Design review of a nanobody against a DUF4258 domain-containing protein

The target is a DUF4258 domain-containing protein from Candidatus Woesearchaeota archaeon.

Target sequence: MGDIYFEGKQIVIKVHAIKRARQRNIAFPDHVFTVLKTGKVYRFGKQGIKFISRSKRGSIICVGEDLGQVIIIKTIERGN

Starting nanobody, numbered sequentially along the chain: QVQLQESGGGLVQAGGSLRLSCAASGRTDDIYRMGWFRQAPGKEREFVATIEWSGGSTYYTDSVKGRFTISRDNAKNTVYLQMNSLKPDDTAVYYCAASDVVGGYGTLNLVADYWGQGTQVTVSS

Co-folded model of the target and the binder:
């Protein structure tokens, strides 16, 4: 499993978020990395960042914070 | 919500050995990596060694390779640092660190979320 970047910042992912993604049948690393590499990006609040991708099974949303030197993904959710 | 407790520091003559321990408690299920940093007076904290929980991969800073060995006891959520052939330059406060994130395979200092209070190691000439 290699490193993944957005706008030159390394992305790291909470272990808890990965465990929850697997419980919801979201493949890690493959599907999660696809969302992070190709999903639409939304910024919110002070440091918030979301990566959203749609598929036939609905949307997958990776939510986190841009901490300046790294982006930390704290939750991985399935939407409609 | 992870607490780290170091032990095993002390005073030792050059050429001697010490073994540091770091026990993790609290919400330890998500720990992905543990490791050691050290800070000499007037210097920035520097990376020493790390071990990944999955697979047991180890990494060392160059100045300690061949002299220090990091190991773990998963049942006790404890990591050890065996320090042999100690030199005065190894004198520092040694800090245990842990991370609950995946990725960032560079230095643990960028992704470490939990730190111990430190244990003093003093190597006399």
């Amino acid at each position: 499993m290699g490193d993944i970047y957005f706008e030159g910042k390394q992305i790291v992912i909470k272990v808890h978020a990965i465990k929850r993604a697997r419980q919801r049948n979201i493949a890690f690393p493959d599907h999660v990395f696809t969302v992070l590499k190709t999903g639409k990006v939304y910024r919110f609040g002070k440091q918030g960042i979301k990566f959203i991708s749609r598929s036939k099974r609905g949307s997958i949303i990776c939510v986190g914070e841009d901490l300046g030197q790294v982006i930390i993904i704290k939750t991985i959710e399935r939407g409609n | 919500q992870v607490q780290l407790q170091e032990s095993g520091g002390g005073l030792v003559q050059a050429g001697g050995s010490l073994r540091l321990s770091c026990a993790a408690s609290g919400r330890t299920d998500d720990i992905y990596r543990m490791g050691w940093f050290r800070q000499a007076p007037g210097k920035e904290r520097e990376f020493v060694a790390t071990i990944e929980w999955s697979g047991g991969s180890t990494y060392y800073t160059d100045s300690v390779k061949g002299r220090f060995t990091i190991s773990r006891d998963n049942a006790k959520n404890t990591v050890y640092l065996q320090m042999n052939s100690l030199k005065p330059d190894d004198t520092a406060v040694y800090y245990c660190a842990a991370s609950d994130v995946v990725g960032g395979y560079g230095t643990l200092n960028l992704v470490a979320d939990y730190w111990g209070q430190g244990t003093q190691v003093t190597v006399s000439s």

All structures and changes in binding described here are computed predictions, not measurements.

Design 1. Carrying Asp100Ile, the binder is predicted to bind far worse than the running best, which is the starting nanobody. Asp100, in CDR3, packs against target Lys14 and forms a salt bridge with it, while its backbone hydrogen-bonds to that of target Val15. With isoleucine, no reliable bound arrangement emerges. A hydrocarbon side chain offers the lysine's charge no partner, which may explain the loss.

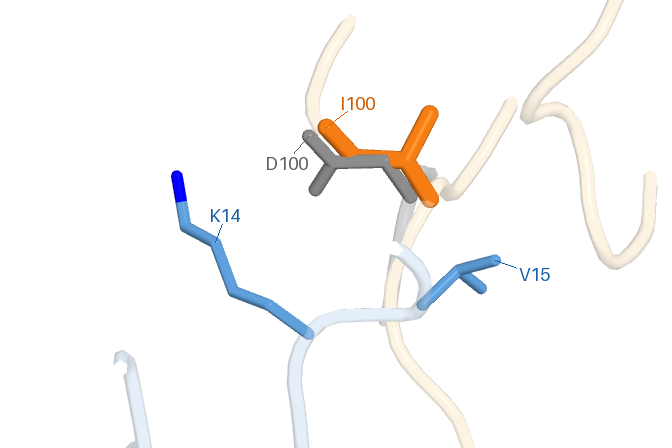
Asp100Ile beside target Lys14 and Val15, with the old side chain in gray, the new one in orange and target residues in blue. In every panel, a dashed line is a polar contact in that particular model; the text follows the consensus of the predictions, so the two can differ.

Design 2. After Tyr105Trp, the predicted affinity for the target is about the same. Tyr105, in CDR3, only grazes target Asp3 and Gln10, and tryptophan grazes just Asp3. The position seems too peripheral for a larger ring to add useful packing, and Tyr105 stays.

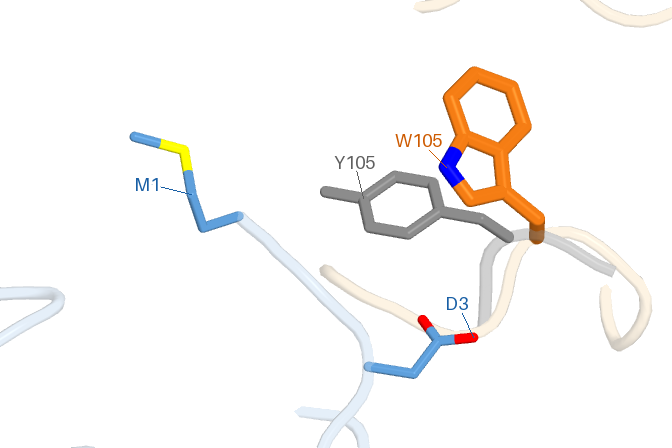
Tyr105Trp, shown with target Met1 and Asp3.

Design 3. For binding to the target, Val102Ile is predicted to be harmful. Val102, in CDR3, rests against target Met1 and Ile18 and makes a backbone hydrogen bond to the backbone of Ile13, in a target strand. Isoleucine keeps all of this and also reaches target Val15 and Phe28. The contacts do not explain the loss, but they show that touching more of the target need not improve a design.

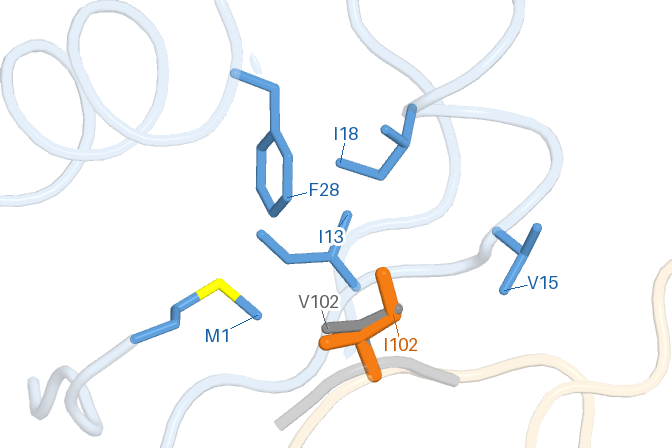
Val102Ile among target Met1, Ile13, Val15, Ile18 and Phe28.

Design 4. In comparison to the running best, the binder carrying Gly103Leu shows a predicted loss of affinity. Gly103, in CDR3, lies at the fringe of target Asp3 and Val12, and leucine merely brushes Val12. The added bulk finds no pocket, and the loop may depend on backbone angles that glycine adopts more easily.

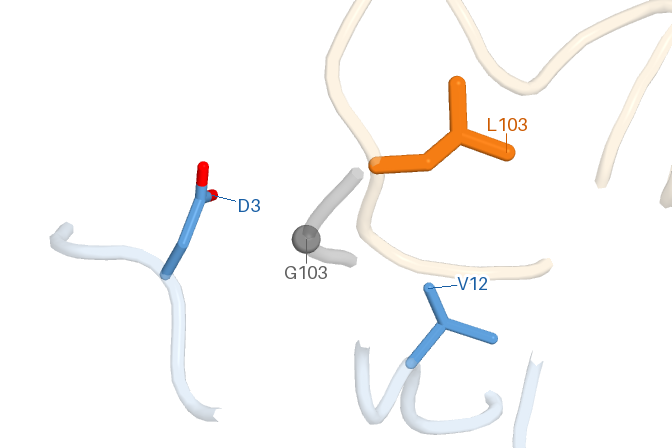
Gly103Leu near target Asp3 and Val12.

Design 5. Carrying Asp30Tyr, the binder is expected to bind worse than the running best. Asp30, in CDR1, meets a target helix, packing on Val15 and forming a salt bridge with Lys19. Tyrosine makes only glancing contact with either. The likely cost is a lost charge pair with no snug packing to replace it.

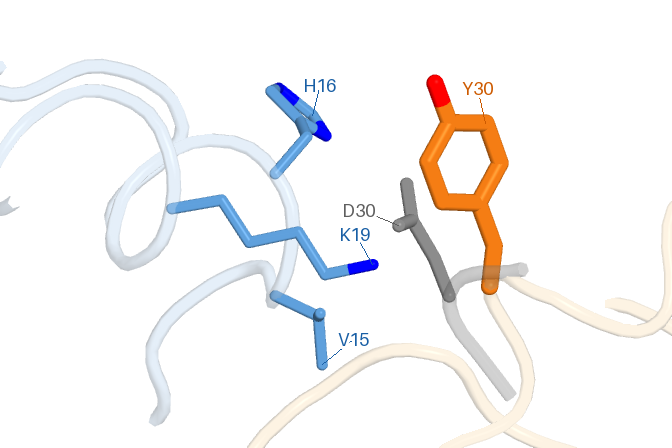
Asp30Tyr beside target Val15, His16 and Lys19.

Design 6. After Val102Glu, the predicted affinity is far lower. Valine's packing on target Met1 and Ile18 and its backbone bond to target Ile13 give way to a complex that cannot be modelled with confidence. A plausible cause is the cost of stripping water from a carboxylate to place it on a nonpolar patch.

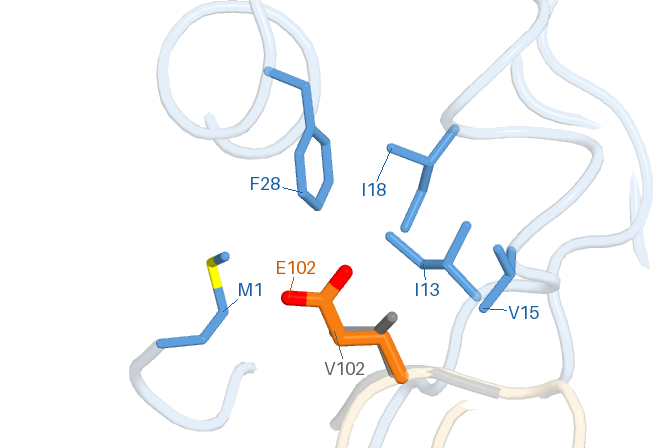
Val102Glu with target Met1, Ile13, Val15, Ile18 and Phe28.

Design 7. For binding to the target, Val101Ala is predicted to be detrimental. Val101, in CDR3, sits against the target's strands, packing on Val12, Ile13, Lys14 and Ile72. With alanine, the binder's placement becomes uncertain. A lone methyl group is probably too small to cover this largely hydrophobic surface.

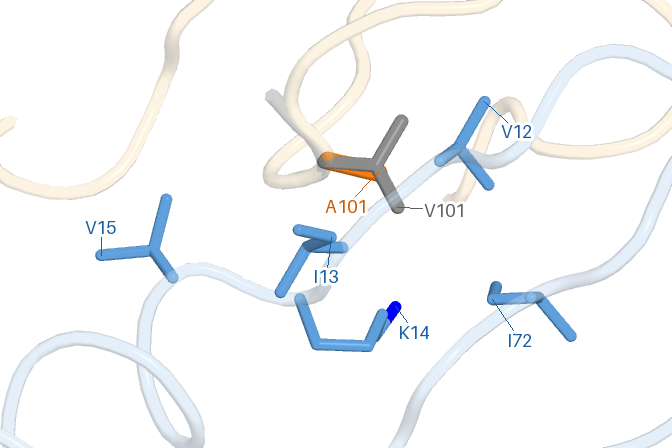
Val101Ala facing target Val12, Ile13, Lys14, Val15 and Ile72.

Design 8. In comparison to the running best, the binder carrying Asp30Phe loses predicted affinity. Phenylalanine packs on target His16, giving up the aspartate's contact with target Val15 and its salt bridge to target Lys19. Together with the tyrosine result, this suggests that an aromatic ring is a poor exchange for the charge pair, even when it finds something to lean on.

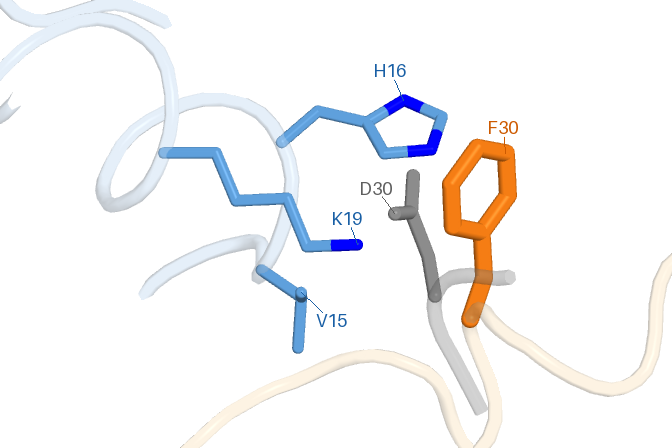
Asp30Phe beside target Val15, His16 and Lys19.

Design 9. Carrying Val101Asp, the binder is predicted to bind less well than the running best. Aspartate is close to valine in size, and target Lys14 is nearby, yet no dependable binding geometry results. Valine's neighbors also include target Val12, Ile13 and Ile72, so the site appears to need nonpolar surface more than another negative charge.

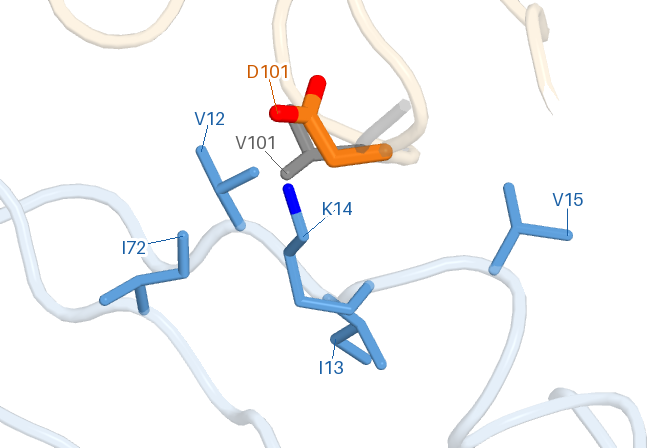
Val101Asp facing target Val12, Ile13, Lys14, Val15 and Ile72.

Design 10. After Val101Pro, the computed affinity is much lower. The model no longer settles on a bound position, leaving no trustworthy contacts to compare with valine's packing on the target strands. Proline is nonpolar, but it removes a backbone NH and restricts the chain. It may distort the stretch in which binder residues 100 and 102 hydrogen-bond to the target backbone.

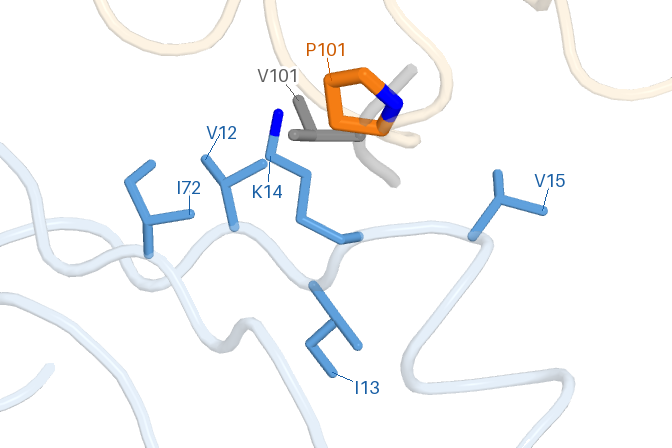
Val101Pro with target Val12, Ile13, Lys14, Val15 and Ile72.

Design 11. For binding to the target, Val101Arg is predicted to be very harmful. Again the complex is uncertain. Arginine would put a long, positively charged side chain where valine fits between target Val12, Ile72 and the likewise positive Lys14. Taken together, the mutations here suggest a need for valine's size, nonpolar character and ordinary backbone.

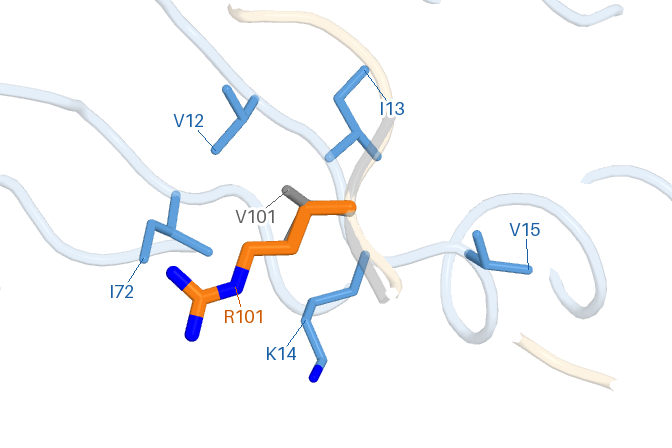
Val101Arg facing target Val12, Ile13, Lys14, Val15 and Ile72.

Design 12. In comparison to the running best, the binder carrying Val102Gln shows essentially no change in predicted affinity. Glutamine keeps the backbone bond to target Ile13 and the packing on Ile18 but loses Met1, while binder Val111 gains contact with target Val70. Since glutamine is nearly the same shape as glutamate, charge is the likelier problem in Val102Glu, and neither polarity nor length seems prohibitive. Val102 is retained.

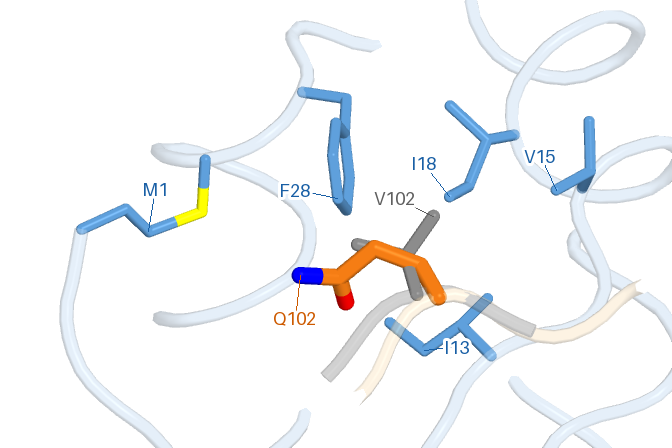
Val102Gln among target Met1, Ile13, Val15, Ile18 and Phe28.

Design 13. Carrying Asp100Gly, the binder is expected to bind more weakly than the running best. Glycine has no side chain to pack on or pair with target Lys14, and the binder cannot be placed reliably. It could in principle still bond to the backbone of target Val15, but that capacity seems insufficient, perhaps partly because the loop is more flexible.

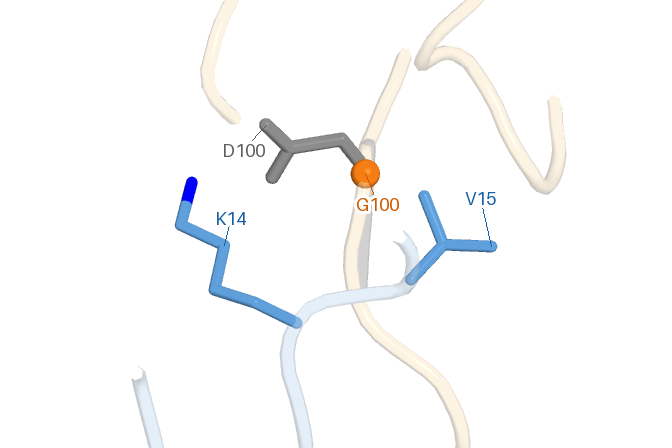
Asp100Gly beside target Lys14 and Val15.

Design 14. After Asp100Thr, the predicted affinity is roughly unchanged. Threonine replaces the salt bridge to target Lys14 with a hydrogen bond and preserves the backbone bond to target Val15. Elsewhere, binder Asp29 gains a salt bridge with target Lys19, and binder Val111 packs on target Val70. A neutral partner for Lys14 can apparently serve, although these other contacts may be compensating. Asp100 stays.

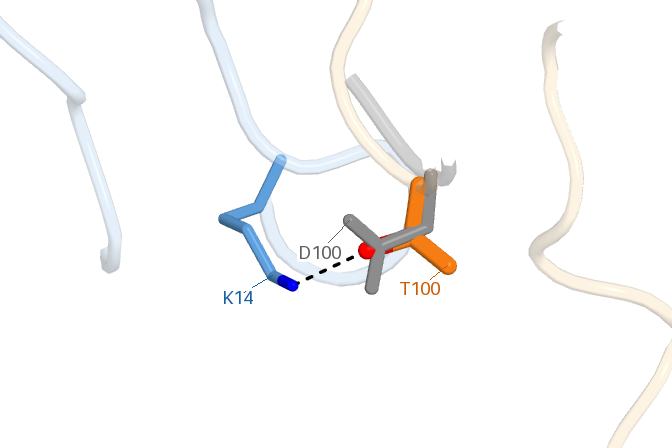
Asp100Thr next to target Lys14.

Design 15. For binding to the target, Gly104Pro is predicted to be highly beneficial. Gly104, in CDR3, only skims target Asp3, Gln10 and Val12, whereas proline packs against Gln10, in a target strand. Binder Val101 loses its packing on target Lys14, yet the design improves. Besides adding contact, the ring may hold the loop near its bound shape and so reduce the entropic cost of binding. This design becomes the running best.

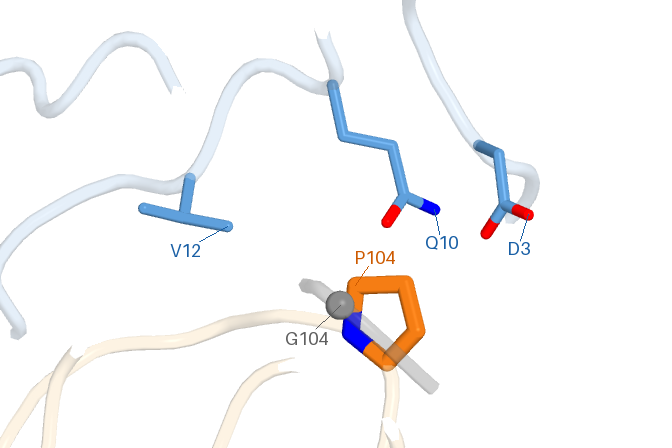
Gly104Pro with target Asp3, Gln10 and Val12.

Design 16. In comparison to the running best, which now includes Pro104, the binder carrying Asp100Asn shows a drop in predicted affinity. Asparagine keeps the backbone bond to target Val15 but loses both the packing and the salt bridge with target Lys14. Unlike threonine in the earlier background, it forms no substitute hydrogen bond. Actually engaging the lysine thus seems to matter more than resembling aspartate in shape.

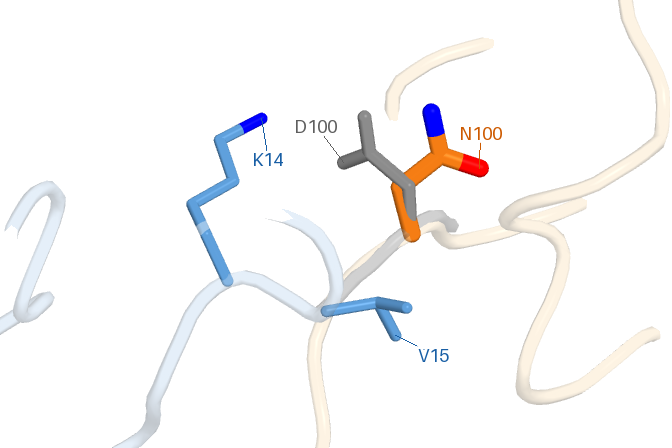
Asp100Asn beside target Lys14 and Val15.

Design 17. Carrying Leu108Phe, the binder is predicted to bind better than the running best. Neither leucine nor phenylalanine at this CDR3 position makes lasting contact with the target, and a salt bridge between binder Asp113 and target Lys14 is lost. The contacts do not account for the gain, though the ring might support the loop from within the nanobody. Phe108 joins Pro104 in the new running best.

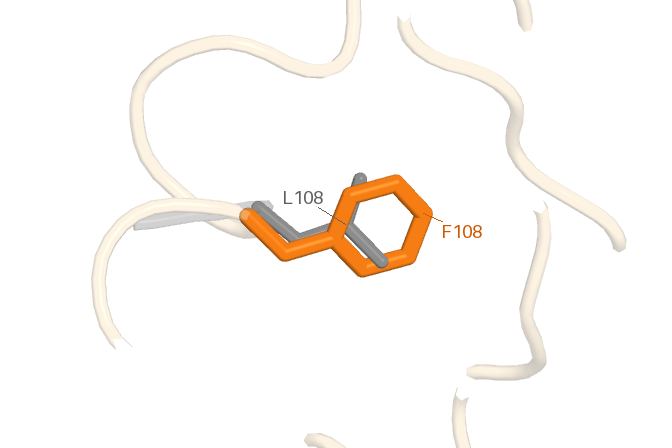
Leu108Phe, with no target residue close enough to be drawn.

Design 18. After Asn109Ser, the expected affinity is about the same. This CDR3 residue has no persistent contact with the target before or after the mutation, so exchanging one small polar side chain for another plausibly changes little. Asn109 is kept.

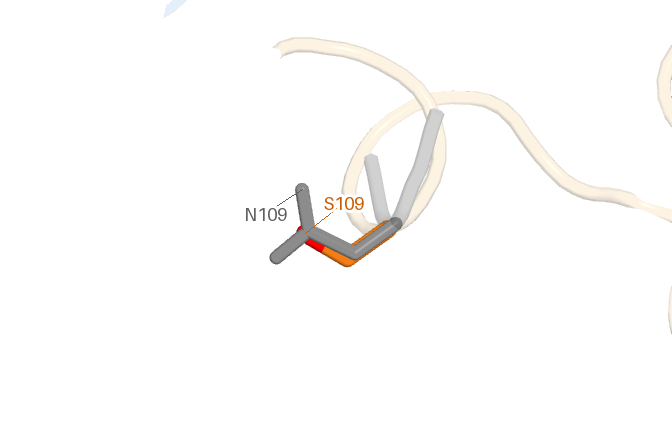
Asn109Ser, with no target residue near enough to be shown.

The best design overall is design 17, carrying Gly104Pro + Leu108Phe. It is predicted to bind far better than the starting nanobody, and its interface is modelled with confidence.

Final sequence: QVQLQESGGGLVQAGGSLRLSCAASGRTDDIYRMGWFRQAPGKEREFVATIEWSGGSTYYTDSVKGRFTISRDNAKNTVYLQMNSLKPDDTAVYYCAASDVVGPYGTFNLVADYWGQGTQVTVSS

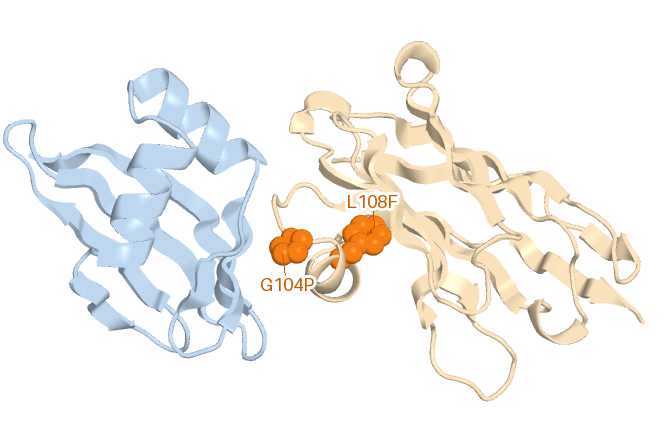
The whole final complex, with the target in pale blue, the binder in pale orange and the side chains that differ from the start as orange spheres.

The predictions favor a binder that lays CDR3 positions 100 to 102 along the target, with backbone hydrogen bonds to target Val15 and Ile13. Binder position 100 needs a side chain that engages target Lys14: aspartate does so and threonine is tolerated in the starting background, while isoleucine, glycine and asparagine fare worse. Position 101 favors valine, packed on target Val12 and Ile72, over every replacement tried. Position 102 accepts valine or glutamine against target Ile18, but isoleucine is disfavored and glutamate strongly so. In CDR1, the preference is for Asp30, packed on target Val15 and paired with Lys19, over an aromatic ring.

Further along CDR3, the predictions favor glycine over leucine at 103, proline at 104 against target Gln10, and phenylalanine at 108, whose benefit appears indirect. The mutations tried at 105 and 109 make little difference. The final interface also has binder Thr107 packing on target Gln10, Val12 and Val70, binder Leu110 on target Gln69 and Val70, and a backbone hydrogen bond linking binder Asp29 with target Lys19, although no mutation tests those binder positions. On these predictions, the things to avoid are leaving target Lys14 or Lys19 without a partner, putting charge on the nonpolar surface under binder positions 101 and 102, and placing proline at 101, within the stretch that bonds to the target backbone.